# Designing an antibody Fv against YdbC

The target is the uncharacterized protein YdbC from Bacillus subtilis.

Target sequence: MLIKKMICEVDAANAEAFAKAQSQWEALSHISGFIKQAGGWRKTIDEPLTAEIISVWENREAYDHFMENEHDSIYEENDQKAVILSIEVTVYEEDKPFVHDLLHNPDIRYEPNWTVLKA

Starting Fv, numbered sequentially along each chain: VH: QVQLVQSGAEVKKPGASVKVSCKASGYNFRNHKINWMRQAPGQGLEWMGWIRPHNGKTTYADKFQGRVTFTLDTSISTAYMELSRLRSDDTAVYYCARMDRHGRYMREVLDIWGQGTLVTVSS VL: DVVMTQSPLSLPVTLGQPASISCRSSQSLLNSEGQSLLHWYLQKPGQSPQLLIYLASYRDSGVPDRFSGSGSGTDFTLKISRVEAEDVGVYYCMQNIQPPYTFGQGTKLEIK

Predicted structure:
């Protein structure tokens, strides 16, 4: 399976705006090869806040096709960009048995509204 | 309008230091790295490093490590580059530039550059 | 350090004709997402550099569609389909896959 991990730093004053933008992925549930997405805030009290988002795809080809051809039809990143201090994106392959733990990290306070499941 | 405005030209003697300012406007200063480049007369562009405004972290090109310092005054959205122990081959136009996250991949790219500051080092 | 090599370094072109500039890196510029961190800049006479193309092939906002970028990994090309007088200047490729970020030597485009 293909994993996309996004790590964002966000000022606490912008946490609500970031969360609102991140909750707007619902149309992703109908994209071919998409499996699931979840995310939340690291449980530290450090400033700035850190958000982690994991999305899971059947394979690299499905992910690449989505990013090049379908992303902009379902998501506008402008509002989210405006409230991000830093972003790190990592894309890698992972074996199916380990995907559950990536989406159930005990150090993350998950945001239910950021969760998208395949329809 | 996103804009970076740099301080004026300077003439320095060998062994001196210079401090160039870069004042940002039209965007959230905390959200974008400021990079510094230089261009010697008739030559290409050379990257010197960047500073991250929200935490003050820096990266310097090895060539300038120990001679260059990047600082900030976030209250006036201004970045500074100080180059010490100047030599005649430090004569160049110095640029600041903003790193912005472009497109759906949100990749950092130098999108807006200051007007440049000529620093002349002569005895 | 990643070495960026441009060719040609001098490019005289007849107005209205195509132009092509090559950029080669000493190592791959691909990130984990498969994007090439290769960008093209134009420095017009007496001006600071301006972004033309990012991620090898995406035009920045306001850049005319006569400019196109191609390539992946280590070999990249900037093409101008029909050169106009305003296209005069020095073109630079630049990588930011890893510090130090490095520029090619520049290609001076002139109308002959």
């Amino acid at each position: 399976m293909l994993i996309k991990k996004m790590i964002c730093e966000v000022d606490a004053a912008n946490a609500e705006a970031f969360a609102k933008a991140q909750s707007q992925w619902e149309a992703l549930s109908h994209i071919s090869g998409f499996i699931k997405q979840a995310g939340g805030w690291r449980k530290t009290i450090d400033e700035p806040l850190t958000a982690e988002i994991i999305s899971v795809w059947e394979n690299r080809e499905a992910y690449d096709h989505f990013m090049e051809n379908e992303h902009d039809s379902i998501y506008e990143e402008n509002d989210q960009k405006a409230v991000i201090l830093s972003i790190e994106v990592t894309v890698y392959e992972e074996d199916k048995p380990f995907v559950h733990d990536l989406l159930h990290n005990p150090d993350i306070r998950y945001e239910p509204n950021w969760t998208v499941l395949k329809a | 309008q996103v804009q970076l405005v740099q301080s004026g030209a300077e003439v320095k003697k060998p062994g001196a230091s210079v401090k160039v300012s870069c004042k940002a406007s039209g965007y959230n200063f905390r959200n974008h790295k400021i990079n510094w480049m230089r261009q010697a007369p008739g030559q290409g562009l050379e990257w010197m490093g960047w500073i991250r405004p929200h935490n003050g972290k820096t990266t310097y090109a090895d060539k300038f490590q120990g001679r260059v310092t990047f600082t900030l005054d976030t209250s006036i959205s201004t970045a500074y580059m100080e180059l010490s122990r100047l030599r005649s081959d430090d004569t160049a136009v110095y640029y600041c530039a903003r790193m912005d996250r472009h497109g759906r991949y949100m990749r950092e790219v130098l999108d807006i550059w200051g007007q440049g500051t000529l620093v002349t080092v002569s005895s | 350090d990643v070495v960026m090599t441009q060719s040609p370094l001098s490019l005289p072109v007849t107005l209205g004709q195509p132009a092509s500039i090559s950029c080669r890196s000493s190592q791959s510029l691909l990130n984990s997402e498969g994007q090439s961190l290769l960008h093209w800049y134009l420095q017009k006479p007496g001006q600071s550099p301006q972004l033309l193309i990012y991620l090898a092939s995406y035009r920045d906002s306001g850049v005319p569609d006569r400019f196109s970028g191609s390539g992946s990994g280590t070999d990249f090309t900037l093409k101008i389909s029909r050169v106009e007088a305003e296209d005069v200047g020095v073109y630079y490729c630049m990588q930011n896959i890893q510090p130090p970020y490095t520029f090619g030597q520049g290609t001076k485009l002139e109308i002959k």

All structures and binding changes here come from a structure prediction model's assessment of each variant, not from measurements.

## The VH loops near target E9 and K81

What does VH H54->Y do in CDR-H2? It is predicted to be tolerated, and the starting design remains the incumbent, the best so far. Tyrosine preserves histidine's hydrogen bond to target E9 and its contact with target L85, and also rests against target E9 and P48. Elsewhere, hydrogen bonds to target E68 disappear.

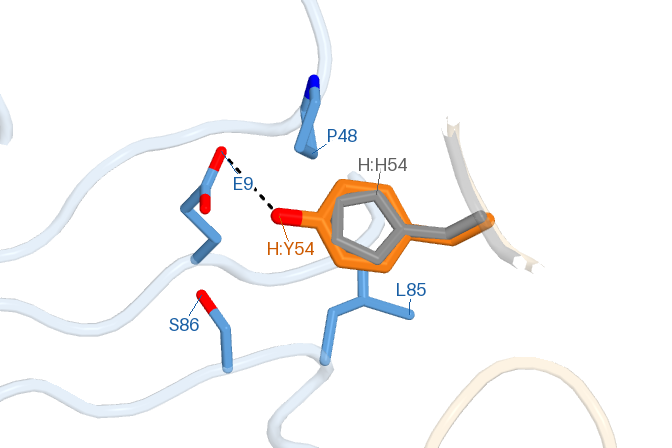
VH H54->Y beside target E9, P48 and L85, with the old side chain gray, the new one orange and target residues blue. Here and below, any dashes link polar atoms that lie close in one sampled model; the text counts only contacts that most of the models share.

How does VH H54->F compare? It ranks lower than the incumbent. Phenylalanine lies against target D11, P48 and L85 but cannot hydrogen-bond to E9. Histidine and tyrosine both can, which suggests that this ring benefits from a polar group.

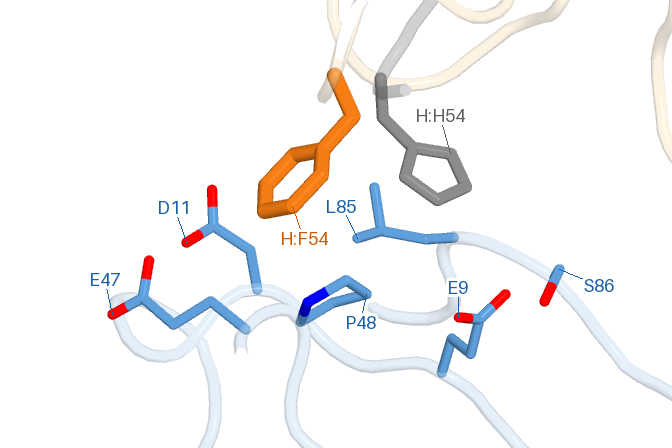
VH H54->F near target E9, D11, P48 and L85.

What if VH N31->Q, H54->Y and R101->F come together? The combination is predicted to improve binding and becomes the incumbent. In CDR-H1, VH N31 hydrogen-bonds to the backbone of target A82, while the longer glutamine also reaches that of K81 and I84. VH Y54 retains the bond to target E9.

In CDR-H3, VH F101 trades arginine's hydrogen bond to the target I84 backbone for nonpolar contact with that residue, while still touching target I87. No single mutation can take the credit.

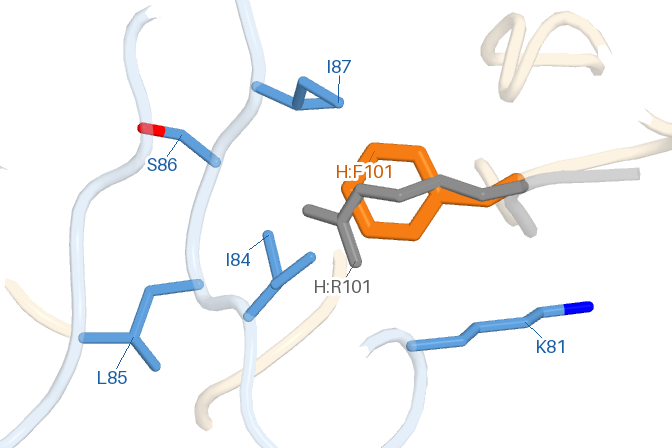
VH R101->F beside target K81, I84 and I87.

## CDR-L1 and the surface around target R60

Does shortening an acid with VL E33->D matter? Predicted affinity is about the same, so the incumbent stays. Aspartate keeps the backbone hydrogen bond to target R60 but loses glutamate's bond to target Y63 and its contacts with V89 and V91. Those interactions appear dispensable, or perhaps new VH hydrogen bonds compensate.

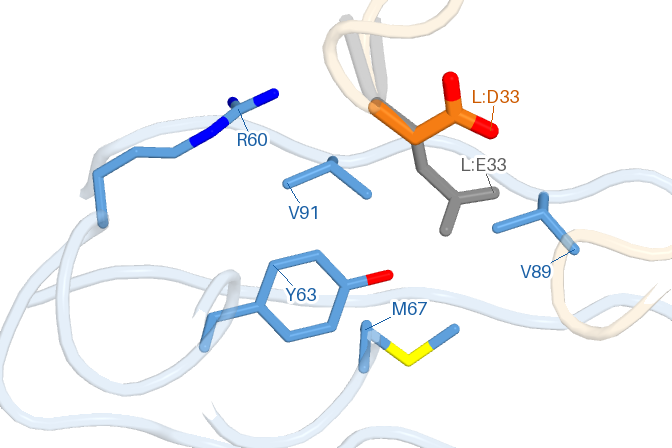
VL E33->D among target R60, Y63, V89 and V91.

What about VL S32->R next door? This mutation is predicted to impair binding. Serine sits against target V91 and hydrogen-bonds to its backbone, while its own backbone bonds to target R60. Arginine merely grazes target R60 and T90, plausibly because it is bulky and shares R60's positive charge.

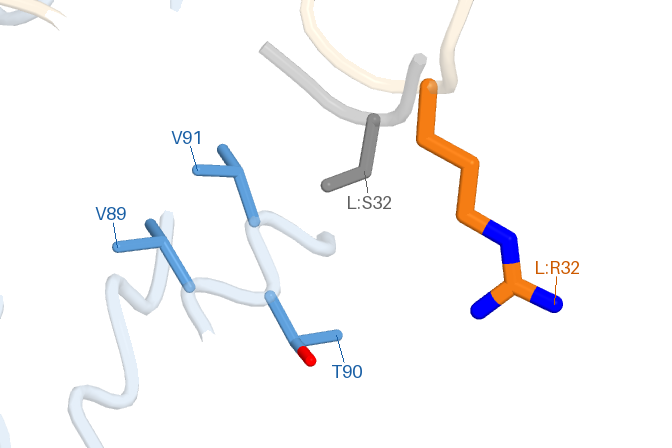
VL S32->R beside target V89, T90 and V91.

How does VL E33->M fare? It ranks far lower. Methionine retains the backbone bond to target R60 and contact with V89, but loses target Y63 and V91. Aspartate gives those up without penalty, so the missing negative charge is the likelier cause. Several CDR-H3 contacts also disappear.

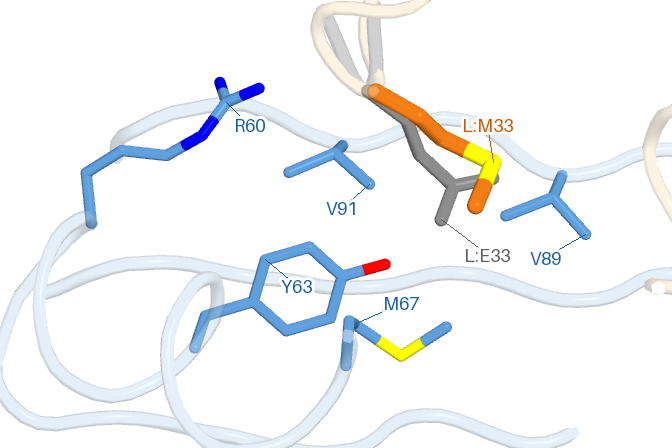
VL E33->M among target R60, Y63, V89 and V91.

What follows from adding an acid with VL S32->D? The variant ranks about level, leaving the incumbent in place. Serine's hydrogen bond to the target V91 backbone goes, but contact with V91 and the backbone bond to target R60 survive. A compact acid seems to fit where arginine does not.

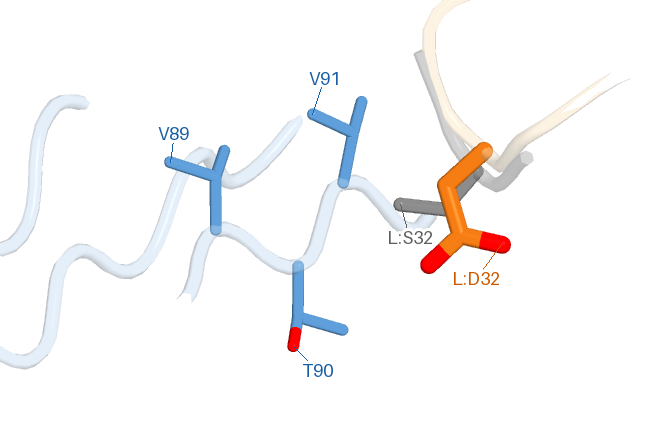
VL S32->D beside target V89, T90 and V91.

And an acid one position earlier, VL N31->D? Predicted affinity is slightly higher, and this variant becomes the incumbent. Neither side chain makes a lasting target contact. Elsewhere, VH R52 gains a salt bridge to target E9 and VH Q31 loses its bond to target K81. The contacts do not clearly explain the small gain.

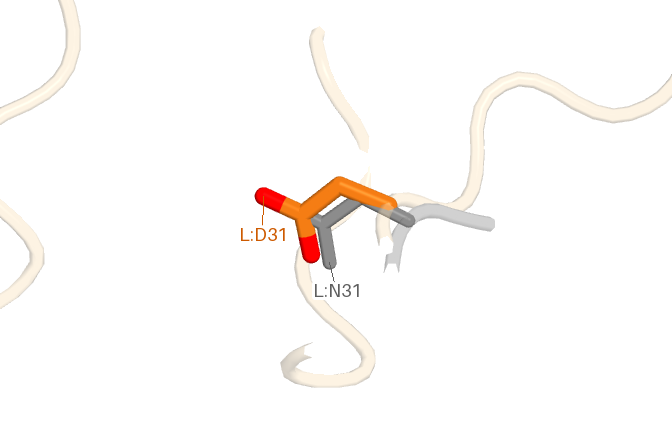
VL N31->D, with no target residue close enough to be drawn.

## Across the VH and VL contact patches

What happens when VH F101->K exchanges a ring for a charge? The swap is predicted to be tolerated but is not kept. Phenylalanine lies along target I84 through I87, whereas lysine leans on target K81 and I84 and hydrogen-bonds to the I84 backbone. Polar bonding may offset the reduced packing.

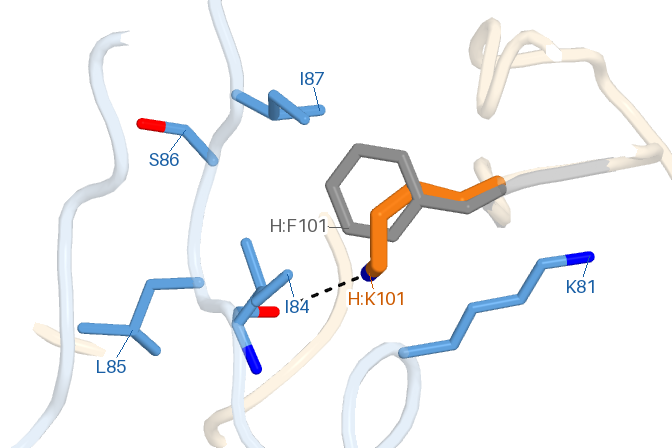
VH F101->K alongside target K81 and I84 through I87.

Does VL G34->D shift the ranking? It makes no appreciable difference, and glycine stays. Where glycine only brushes target R60, aspartate forms a salt bridge with it. Meanwhile the bridge between VH R52 and target E9 disappears, a reminder that contacts can change well beyond the mutated residue.

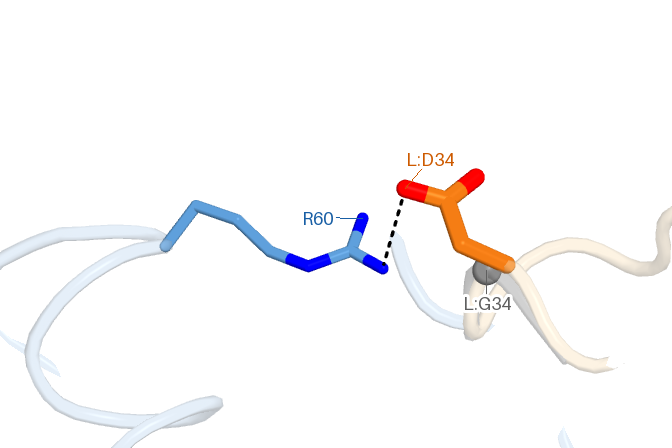
VL G34->D next to target R60.

What comes of combining VH N28->T, Q31->R and F101->R? Together they are predicted to be severely damaging. In the incumbent, VH N28 has no stable contact, VH Q31 bonds to the backbone of target A82 and I84, and VH F101 covers target I84 through I87. The variant cannot be placed reliably on the target, so its contacts offer no explanation and no single mutation can be blamed.

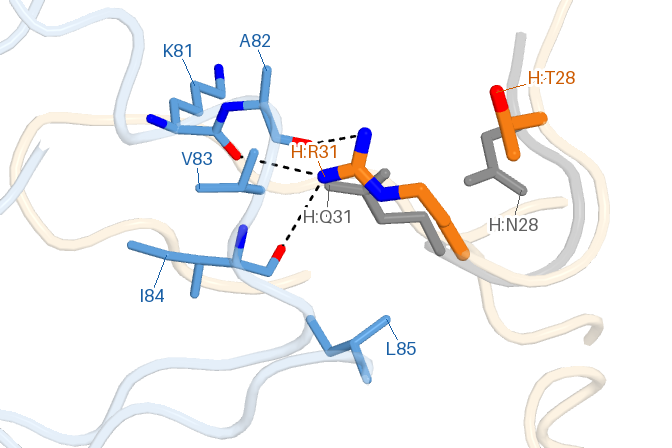
VH Q31->R and N28->T, shown with target K81 through L85.

How does a larger ring, VH F101->W, do? Predicted affinity is essentially unchanged, and the incumbent stands. Tryptophan preserves phenylalanine's contacts with target I84 through I87 and the backbone bond to K81, while also resting against K81. In this setting there seems to be room for it.

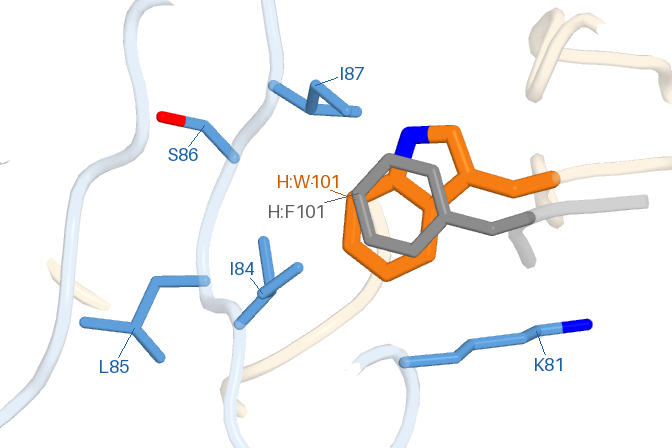
VH F101->W alongside target K81 and I84 through I87.

Back in CDR-L1, what is the effect of VL S32->N? It is predicted to be neutral and is not carried forward. Asparagine hydrogen-bonds to the backbone of target V89 in place of serine's interactions with target R60 and V91. Small polar residues apparently have more than one way to meet this strand.

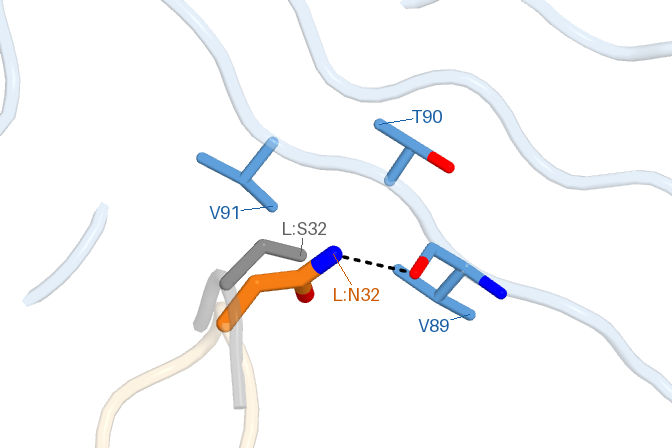
VL S32->N beside target V89, T90 and V91.

Where does VL E33->L land? Its predicted affinity is far lower. Leucine nestles against target V89, T90 and V91 but loses the hydrogen bonds to target R60 and Y63. Like methionine, it removes the negative charge, strengthening the inference that nonpolar contact cannot replace an acid near target R60.

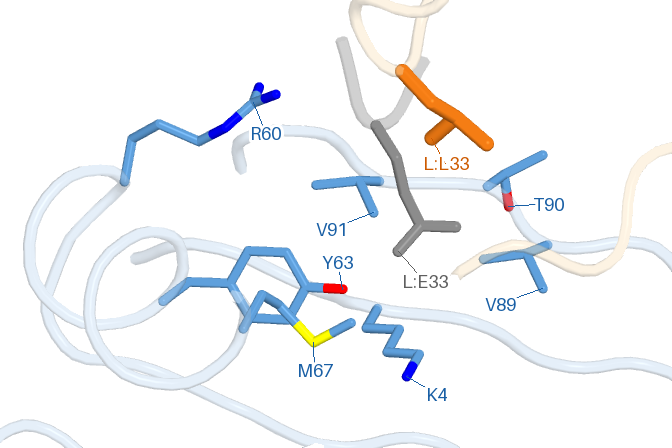
VL E33->L among target R60, Y63, V89, T90 and V91.

## The VH side, from target D11 to I87

What does VH R30->I change in CDR-H1? The mutation is predicted to be tolerated, with no change of incumbent. Arginine's salt bridge to target D11 gives way to glancing contact with target D11 and L85. That bridge probably contributes little, as is common for charge pairs exposed to water.

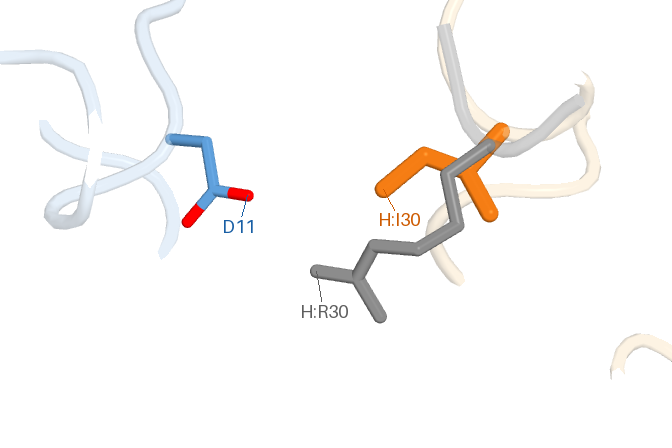
VH R30->I next to target D11.

And VH R52->L in CDR-H2? It is predicted to be advantageous and gives a new incumbent. Arginine's salt bridge to target E9 is lost, and leucine makes no persistent target contact. Elsewhere, VH Q31 gains a hydrogen bond to target N14. The benefit may be indirect, perhaps through loop positioning, but the contacts do not settle it.

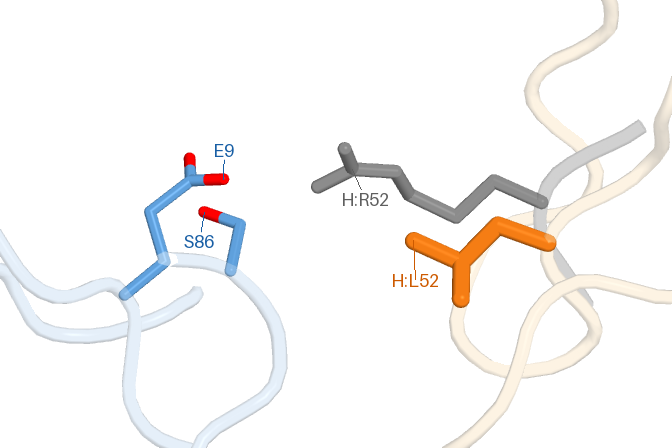
VH R52->L near target E9 and S86.

With VH L52 in place, how does VH F101->W fare? It is predicted to impair binding greatly, so phenylalanine stays. That residue lies against target K81, I84, S86 and I87, whereas the tryptophan variant yields no trustworthy bound arrangement. The same mutation is tolerated alongside VH R52, suggesting that these VH positions influence each other.

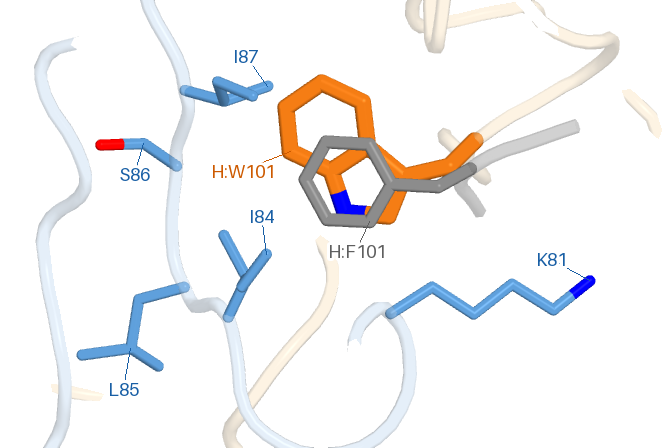
VH F101->W shown with target K81 and I84 through I87.

## The whole interface

The best design carries VH N31->Q, R52->L, H54->Y and R101->F, plus VL N31->D. It ranks far higher than the start, and its interface is predicted with confidence.

Its sequence is: VH: QVQLVQSGAEVKKPGASVKVSCKASGYNFRQHKINWMRQAPGQGLEWMGWILPYNGKTTYADKFQGRVTFTLDTSISTAYMELSRLRSDDTAVYYCARMDFHGRYMREVLDIWGQGTLVTVSS VL: DVVMTQSPLSLPVTLGQPASISCRSSQSLLDSEGQSLLHWYLQKPGQSPQLLIYLASYRDSGVPDRFSGSGSGTDFTLKISRVEAEDVGVYYCMQNIQPPYTFGQGTKLEIK

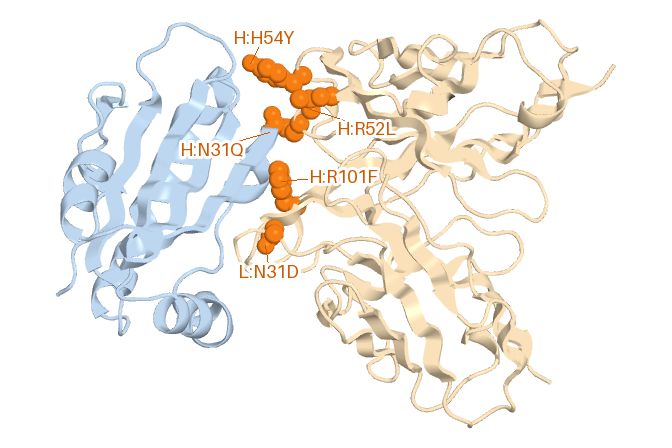
The whole final complex, with the target pale blue, the binder pale orange and side chains that differ from the start as orange spheres.

Around target R60, Y63 and V91, the predictions favor an acid at VL 33 and a small polar residue at VL 32. They also slightly prefer aspartate at VL 31, despite its lack of steady contact.

On the other chain, they favor the combination of VH Q31 bonding to target N14, VH F101 against target K81, I84 and I87, and a hydrogen-bonding ring at VH 54. In the best design, that tyrosine meets target P48 and L85 and bonds to target E47. Leucine is preferred over arginine at VH 52.

VH R104, VH Y105 and VL Y58 engage the target helix around E68, and VH M106 contacts target K81 and I87, though no alternatives are tested at these positions.

The predictions argue against nonpolar residues at VL 33, arginine at VL 32, phenylalanine at VH 54, and the combination of VH T28, R31 and R101. They also disfavor VH W101 alongside VH L52, so a tolerated mutation needs checking again whenever the rest of the binder changes.